# Fitting a minibinder to a PadR domain, one substitution at a time

The target is a protein from Pseudomonadota that contains the N-terminal domain of a PadR transcription regulator. Its binding site combines a helical surface with neighbouring strands and loops, and mixes hydrophobic and charged side chains.

The target sequence, which may be a single domain of the protein: MSRAARKGGMHLAAFSLLLLAERGRHGLALHEGVNALLHESLQIDAGNLYRVLRDMEERGVVTSEWDTQGAGPARRVYAITPAGRKELAAWREDILARRQAFEVFLARYEDLEEPSS

The starting minibinder, 64 residues with three helices: ESATERLLSRLFEEFIDRYGEDDPDLAFDVFVEVYDEVERNPDLSDEDSLVAAFERVYRRLRRR

This is the structural model for those sequences.
Amino acid sequence: MSRAARKGGMHLAAFSLLLLAERGRHGLALHEGVNALLHESLQIDAGNLYRVLRDMEERGVVTSEWDTQGAGPARRVYAITPAGRKELAAWREDILARRQAFEVFLARYEDLEEPSS
Amino acid sequence: ESATERLLSRLFEEFIDRYGEDDPDLAFDVFVEVYDEVERNPDLSDEDSLVAAFERVYRRLRRR
Repeated sequence: MSRAARKGGMHLAAFSLLLLAERGRHGLALHEGVNALLHESLQIDAGNLYRVLRDMEERGVVTSEWDTQGAGPARRVYAITPAGRKELAAWREDILARRQAFEVFLARYEDLEEPSS
Repeated sequence: ESATERLLSRLFEEFIDRYGEDDPDLAFDVFVEVYDEVERNPDLSDEDSLVAAFERVYRRLRRR
């Protein structure tokens, strides 16, 4: 897993790979799809997504190719690779661990308030 | 995230608004190509130059 992908916030590589595991996607569809999964305060811009996609392609985690089958200009389609599916599985384990830590945080935070009701 | 990167992101959103209804997937490919040009040529950083780059790349990719 790339440190840039984790520092880039909210596990952009993980969400991108999740959506690409469902099917190949054009870049804008992927960008919109990732933002649809994230809270409105956590929206990401196209530059952040492209840096993550480029890093993943350099590492063999995704591929891209020009799709020329439709009418009009060729458009780039991104797809997950077998290495990408392995990385996605590792992201699942990372996210599970973080969710558990966040649940502990919130439970302890609630204990700071006086009992009510 | 540099000032140029923030400007690129803003200009991409404006480009989508202008051209994206007809071919939104092409707009993202244009953005990617302009982004790579900026990384290769850091002098390409002012708004007018970037707008021109978007339009030039768009015209080229549209003809394919």

All structures and binding effects here come from computation, not from experiment. Each step makes a substitution in the template, meaning the best design so far, and is judged against it.

## 1. F28Q

Is predicted binding lower or higher after F28Q? Much lower. In the template, F28 on the binder's second helix rests against target G27 and L28. With glutamine, the model finds no reliable placement for the binder, which suggests that a polar amide cannot stand in for the hydrophobic ring.

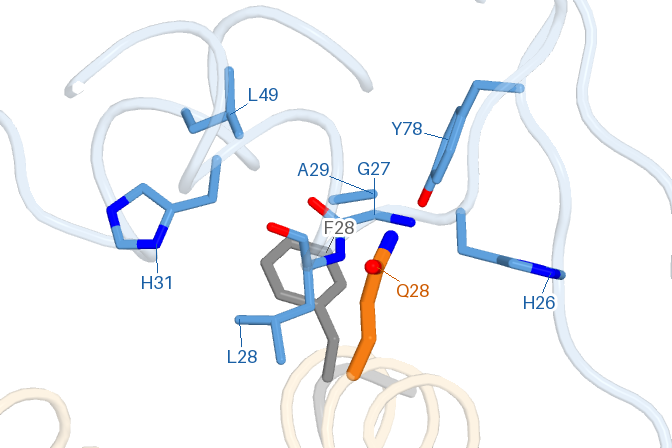
F28Q laid onto the template's pose near target G27, L28, L49 and Y78, with the old side chain gray, the new one orange and target residues blue. The close-ups each come from a single predicted structure, whose polar contacts are dashed; only those that persist from model to model count as bonds in the text.

## 2. E5L

What is the effect of E5L on modelled binding? Neutral: it is about the same. Binder E5, in the first helix, forms a salt bridge with target R51, while leucine makes no lasting contact. Binder S9 also loses its hydrogen bond to target D45. New contacts from binder F28 to target A46 and binder L61 to target W66 may compensate. The template keeps E5.

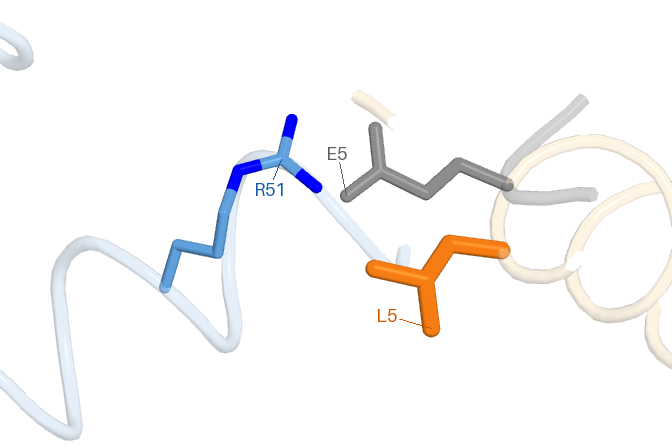
E5L beside target R51.

## 3. D29A

Does D29A damage predicted binding? It does, severely. From the second helix, binder D29 lies against target W66 and R76 and hydrogen-bonds to the R76 backbone. Alanine's methyl group cannot make that bond, a plausible reason why the variant has no convincing bound structure.

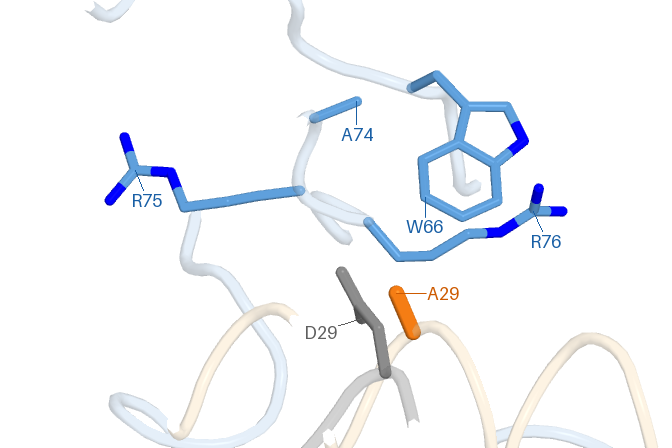
D29A with target W66, A74, R75 and R76.

## 4. D23N

Does D23N improve recognition of the target? Yes, in the prediction it does. Binder D23, in a loop, only grazes target P73 and R75, whereas asparagine settles against P73. A neutral amide may suit the proline ring better than a charge does.

Binder D25 also gains a hydrogen bond to target H26, and binder F28 reaches target A46 and Y50, although binder S9 loses its hold on target D45. D23N joins the template.

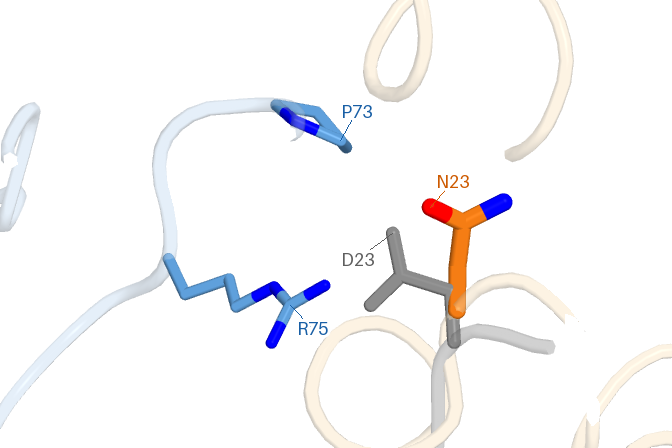
D23N beside target P73 and R75.

## 5. S9N

What does S9N bring to computed binding? Improvement. Serine at this first-helix position now hardly reaches target D45. The longer asparagine lies against D45 and hydrogen-bonds both to it and to the backbone of target G47, so the extra polar reach probably explains the gain. S9N is carried forward.

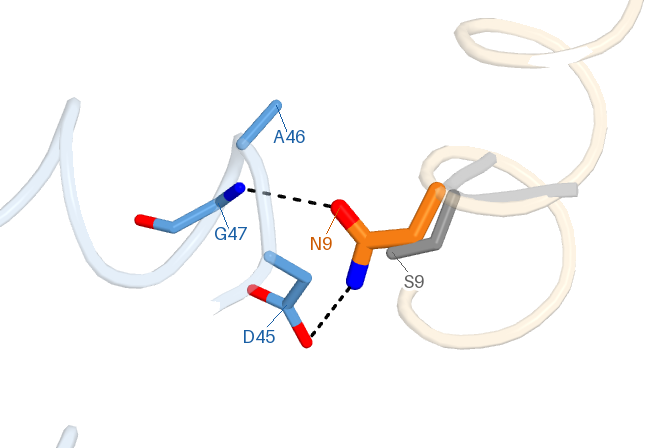
S9N with target D45, A46 and G47.

## 6. Y35E

Does the Y35E variant gain or lose predicted affinity? It loses a great deal. Binder Y35, on the second helix, leans on target Y50 and hydrogen-bonds to target R51. Glutamate could in principle pair with that arginine, yet no dependable complex emerges. Charge seems a poor replacement for the ring's broad surface.

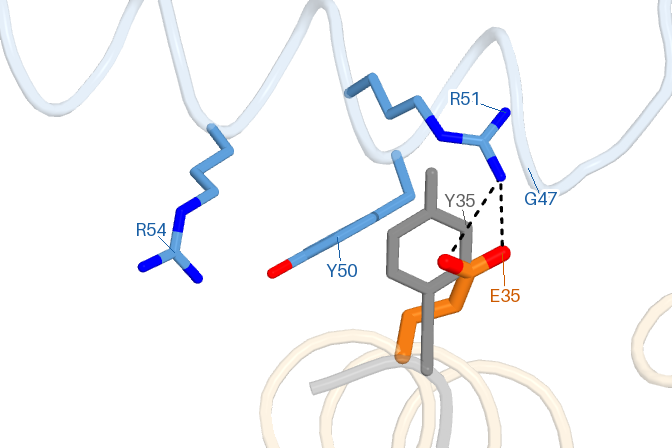
Y35E with target G47, Y50, R51 and R54.

## 7. R62I

Is modelled binding lower or higher after R62I? Neither; it is essentially the same. Arginine and isoleucine both just brush target P73 from the binder's third helix, so there appears to be little here to lose or gain. R62 stays.

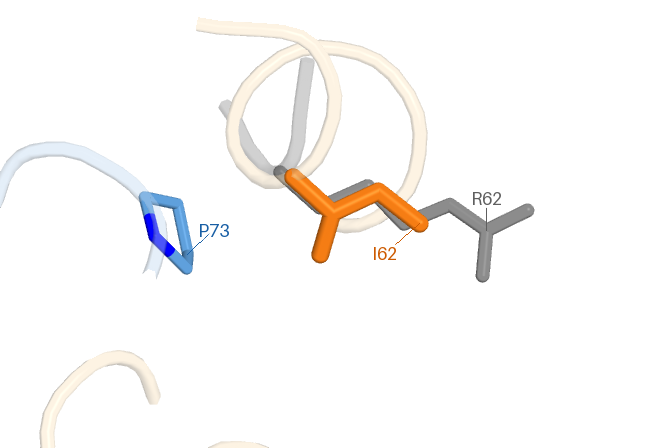
R62I near target P73.

## 8. V32I

How does V32I affect predicted binding? Unfavourably: binding suffers. Both side chains meet target Y50 from the second helix, but the surroundings shift. Binder F28 trades target A46 and L49 for H31, binder N23 leaves target P73, and binder E39 picks up target Y50. The extra carbon may nudge the helix out of its best fit.

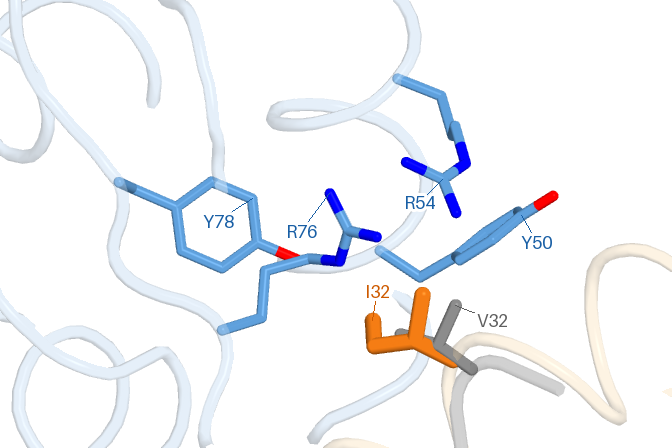
V32I with target Y50, R54, R76 and Y78.

## 9. I16T

Does I16T harm binding in the model? It doesn't; binding is stable. Threonine preserves the contact that binder I16 makes from the first helix to target L28, perhaps because both side chains branch close to the backbone. With no clear gain, the template is unchanged.

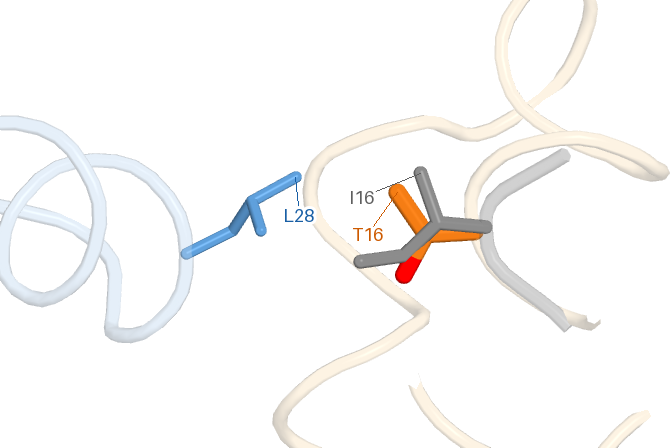
I16T beside target L28.

## 10. F12Y

Does F12Y confer better recognition of the target? No; predicted recognition is unaffected. Either ring sits against target A46 from the binder's first helix, and the added hydroxyl appears to be tolerated without contributing. The template keeps F12.

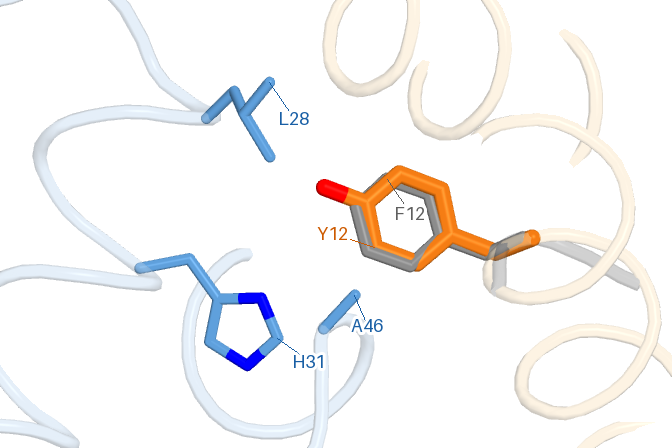
F12Y with target L28, H31 and A46.

## 11. D36S

Which word sums up computed binding after D36S? Decline. Binder D36, in the second helix, touches and hydrogen-bonds to target Y50 and forms a salt bridge with target R54. Short, uncharged serine only skims Y50, and binder F28 loses that tyrosine too. Binder E39 gains a hydrogen bond and packing with Y50, apparently too little to make up the difference.

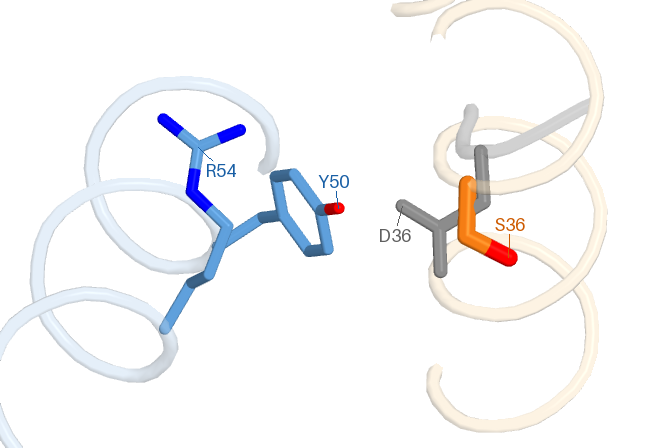
D36S beside target Y50 and R54.

## 12. F28A

Is F28A expected to gain or lose affinity? To lose it, heavily. In this template, binder F28 nestles among target G27, L28, A46, L49, Y50, L53 and Y78. Alanine would leave that largely hydrophobic pocket unfilled, and the binder can no longer be placed with confidence. Together with F28Q, this points to a need for both bulk and nonpolar character.

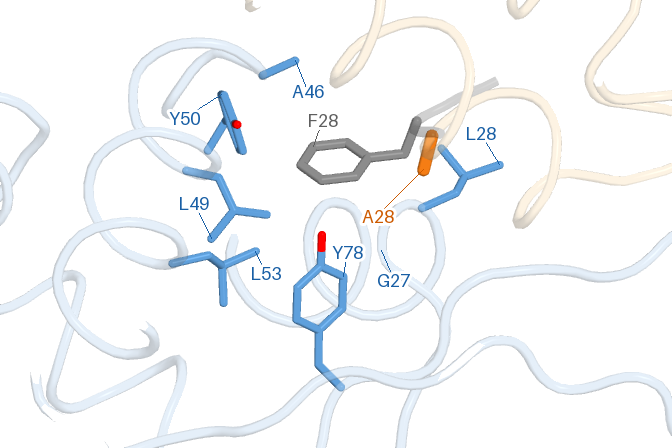
F28A laid onto the template's pose among target L28, A46, L49, Y50, L53 and Y78.

## 13. N9H

Is predicted binding lower or higher with N9H? Far lower. Histidine keeps the first helix's contact with target D45 and its bond to the target G47 backbone, but loses the hydrogen bond to D45. That alone may not explain so large a drop, since serine lost its D45 bond earlier without a net penalty. The bulkier ring may also fit poorly.

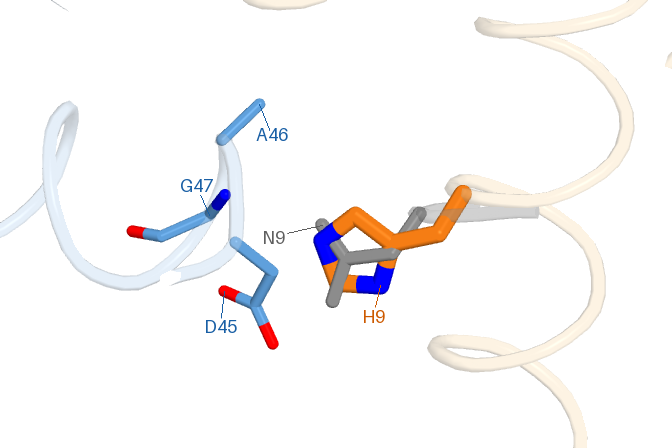
N9H with target D45, A46 and G47.

## 14. F12L

What effect does F12L have on modelled binding? An unfavourable one. Leucine scarcely reaches target A46, where the phenylalanine sits snugly, and binder F28 loses contact with target Y50. Given that tyrosine is tolerated, this first-helix position seems to need the reach of an aromatic ring.

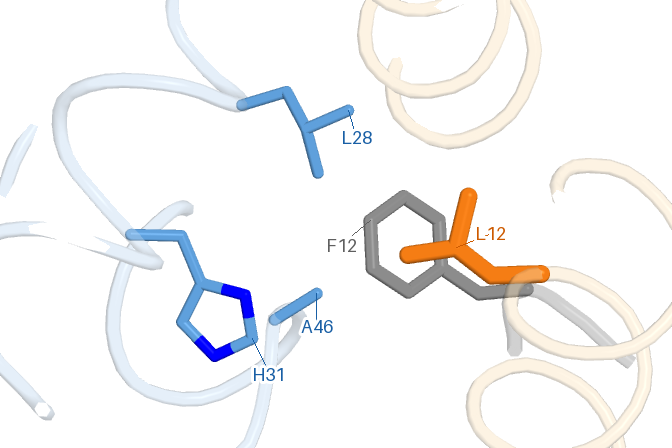
F12L with target L28, H31 and A46.

## 15. L7I

Does L7I damage predicted binding? It doesn't; binding improves. Neither side chain makes steady contact with the target from this first-helix position. Elsewhere, binder F12 gains contact with target L28, while binder D29 loses its packing with target R76. These changes don't clearly explain the result, though a subtle shift of the helix is possible. L7I enters the template.

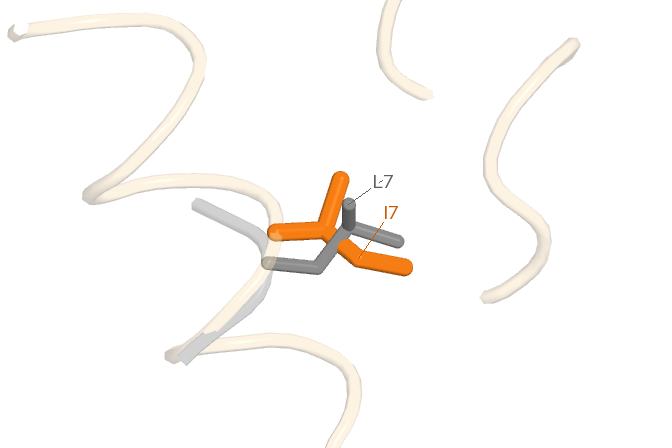
L7I, with no target residue close enough to be drawn.

## 16. Y35E

Does Y35E improve recognition when made in the updated template? No, predicted recognition worsens sharply. Binder Y35 still lies against target Y50 and bonds to target R51, and glutamate again leaves the binding arrangement uncertain. The preference for tyrosine holds in both backgrounds.

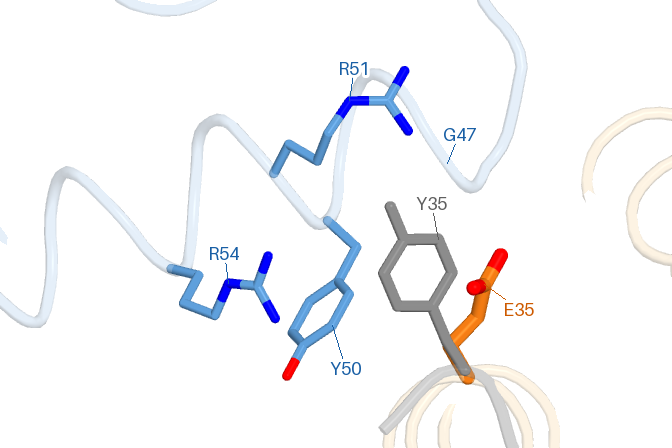
Y35E laid onto the template's pose near target G47, Y50, R51 and R54.

## 17. N9F

What is the verdict on computed binding for N9F? Decline, and a steep one. Phenylalanine's side chain cannot reproduce binder N9's hydrogen bonds to target D45 and G47, and no trustworthy complex is found. As with histidine, a ring seems ill suited to this polar spot.

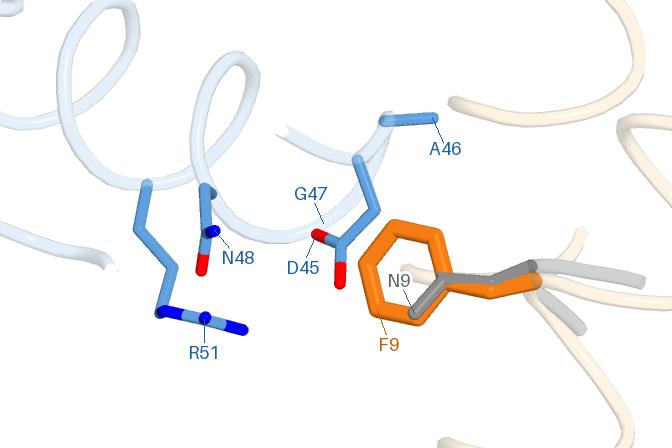
N9F laid onto the template's pose near target D45, G47, N48 and R51.

## 18. R64K

Does the R64K variant gain or lose affinity? Neither; predicted affinity is about the same. At the binder's C-terminal tip, arginine lightly brushes target P73 and A74, while lysine rests on target W66. The swap conserves the charge, and a contact from a chain end may be too mobile to matter. R64 stays.

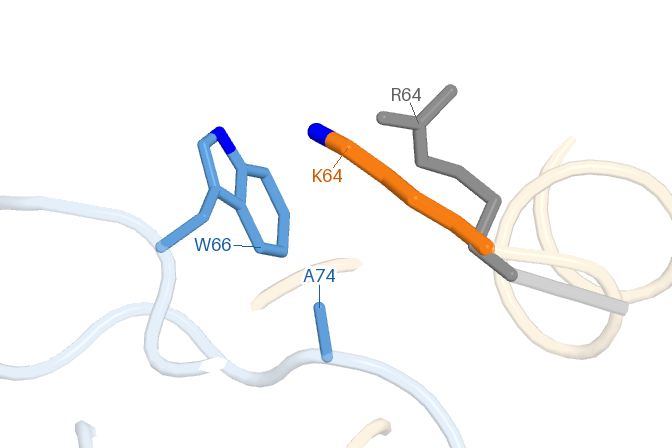
R64K near target W66 and A74.

## 19. V32L

Is modelled binding lower or higher after V32L? Much lower. Leucine keeps target Y50 and adds target Y78, and binder P24, F28 and E39 gain contacts with target L28, H31 and Y50, respectively. However, binder F12 and N23 lose target L28 and P73, and contacts alone don't account for the size of the drop. As with isoleucine, a larger side chain may change how the second helix sits.

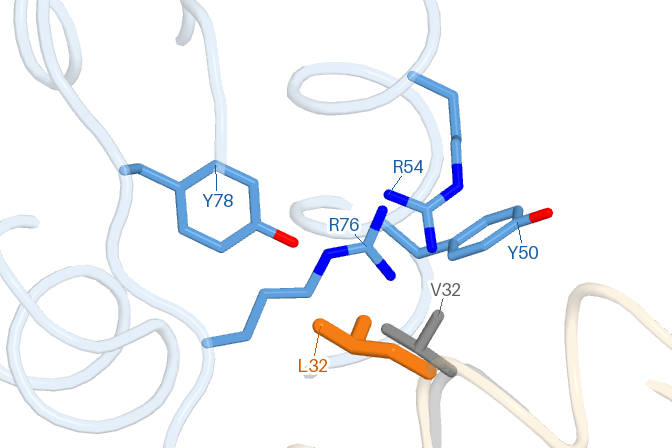
V32L with target Y50, R54, R76 and Y78.

## The resulting design

The best design in the series is L7I+S9N+D23N. It ranks far above the start, and its interface is predicted with confidence.

Its sequence: ESATERILNRLFEEFIDRYGEDNPDLAFDVFVEVYDEVERNPDLSDEDSLVAAFERVYRRLRRR

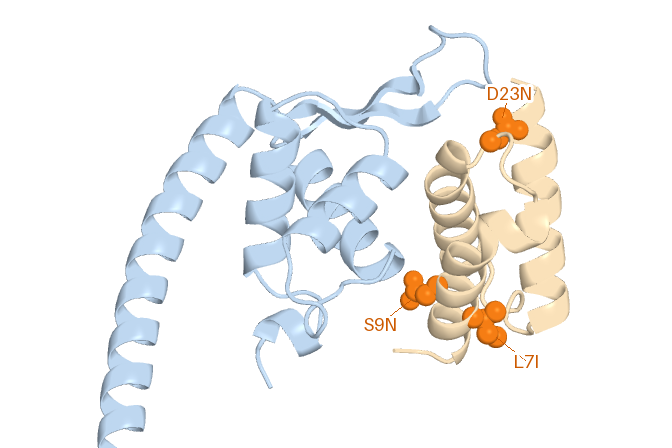
The whole final complex, with the target pale blue, the binder pale orange and the side chains changed by L7I+S9N+D23N as orange spheres.

## What this target wants from a binder

The predictions favour an interface built around the binder's second helix. Position 28 wants a large hydrophobic ring for the pocket lined by target L49, L53 and Y78. Against target Y50, they favour tyrosine at binder position 35 and compact valine at 32. Aspartates complete this face, with binder D29 bonding to the target R76 backbone and binder D36 engaging target Y50 and R54. Binder D25 and E39 form salt bridges with target R75 and R54, though no substitution tests them.

Elsewhere on the binder, the favoured residues are asparagine at 9 to link target D45 and G47, asparagine at 23 beside target P73, and an aromatic ring at 12. Isoleucine is preferred to leucine at 7, despite making no steady target contact. Binder positions 5, 16, 62 and 64 each tolerate the substitution tried.

The predictions argue against shrinking binder F28 or making it polar, replacing Y35 with an acid, trimming D29 or D36, swapping F12 for leucine, and putting a ring at 9. They also disfavour enlarging V32, even when the larger side chain touches more of the target.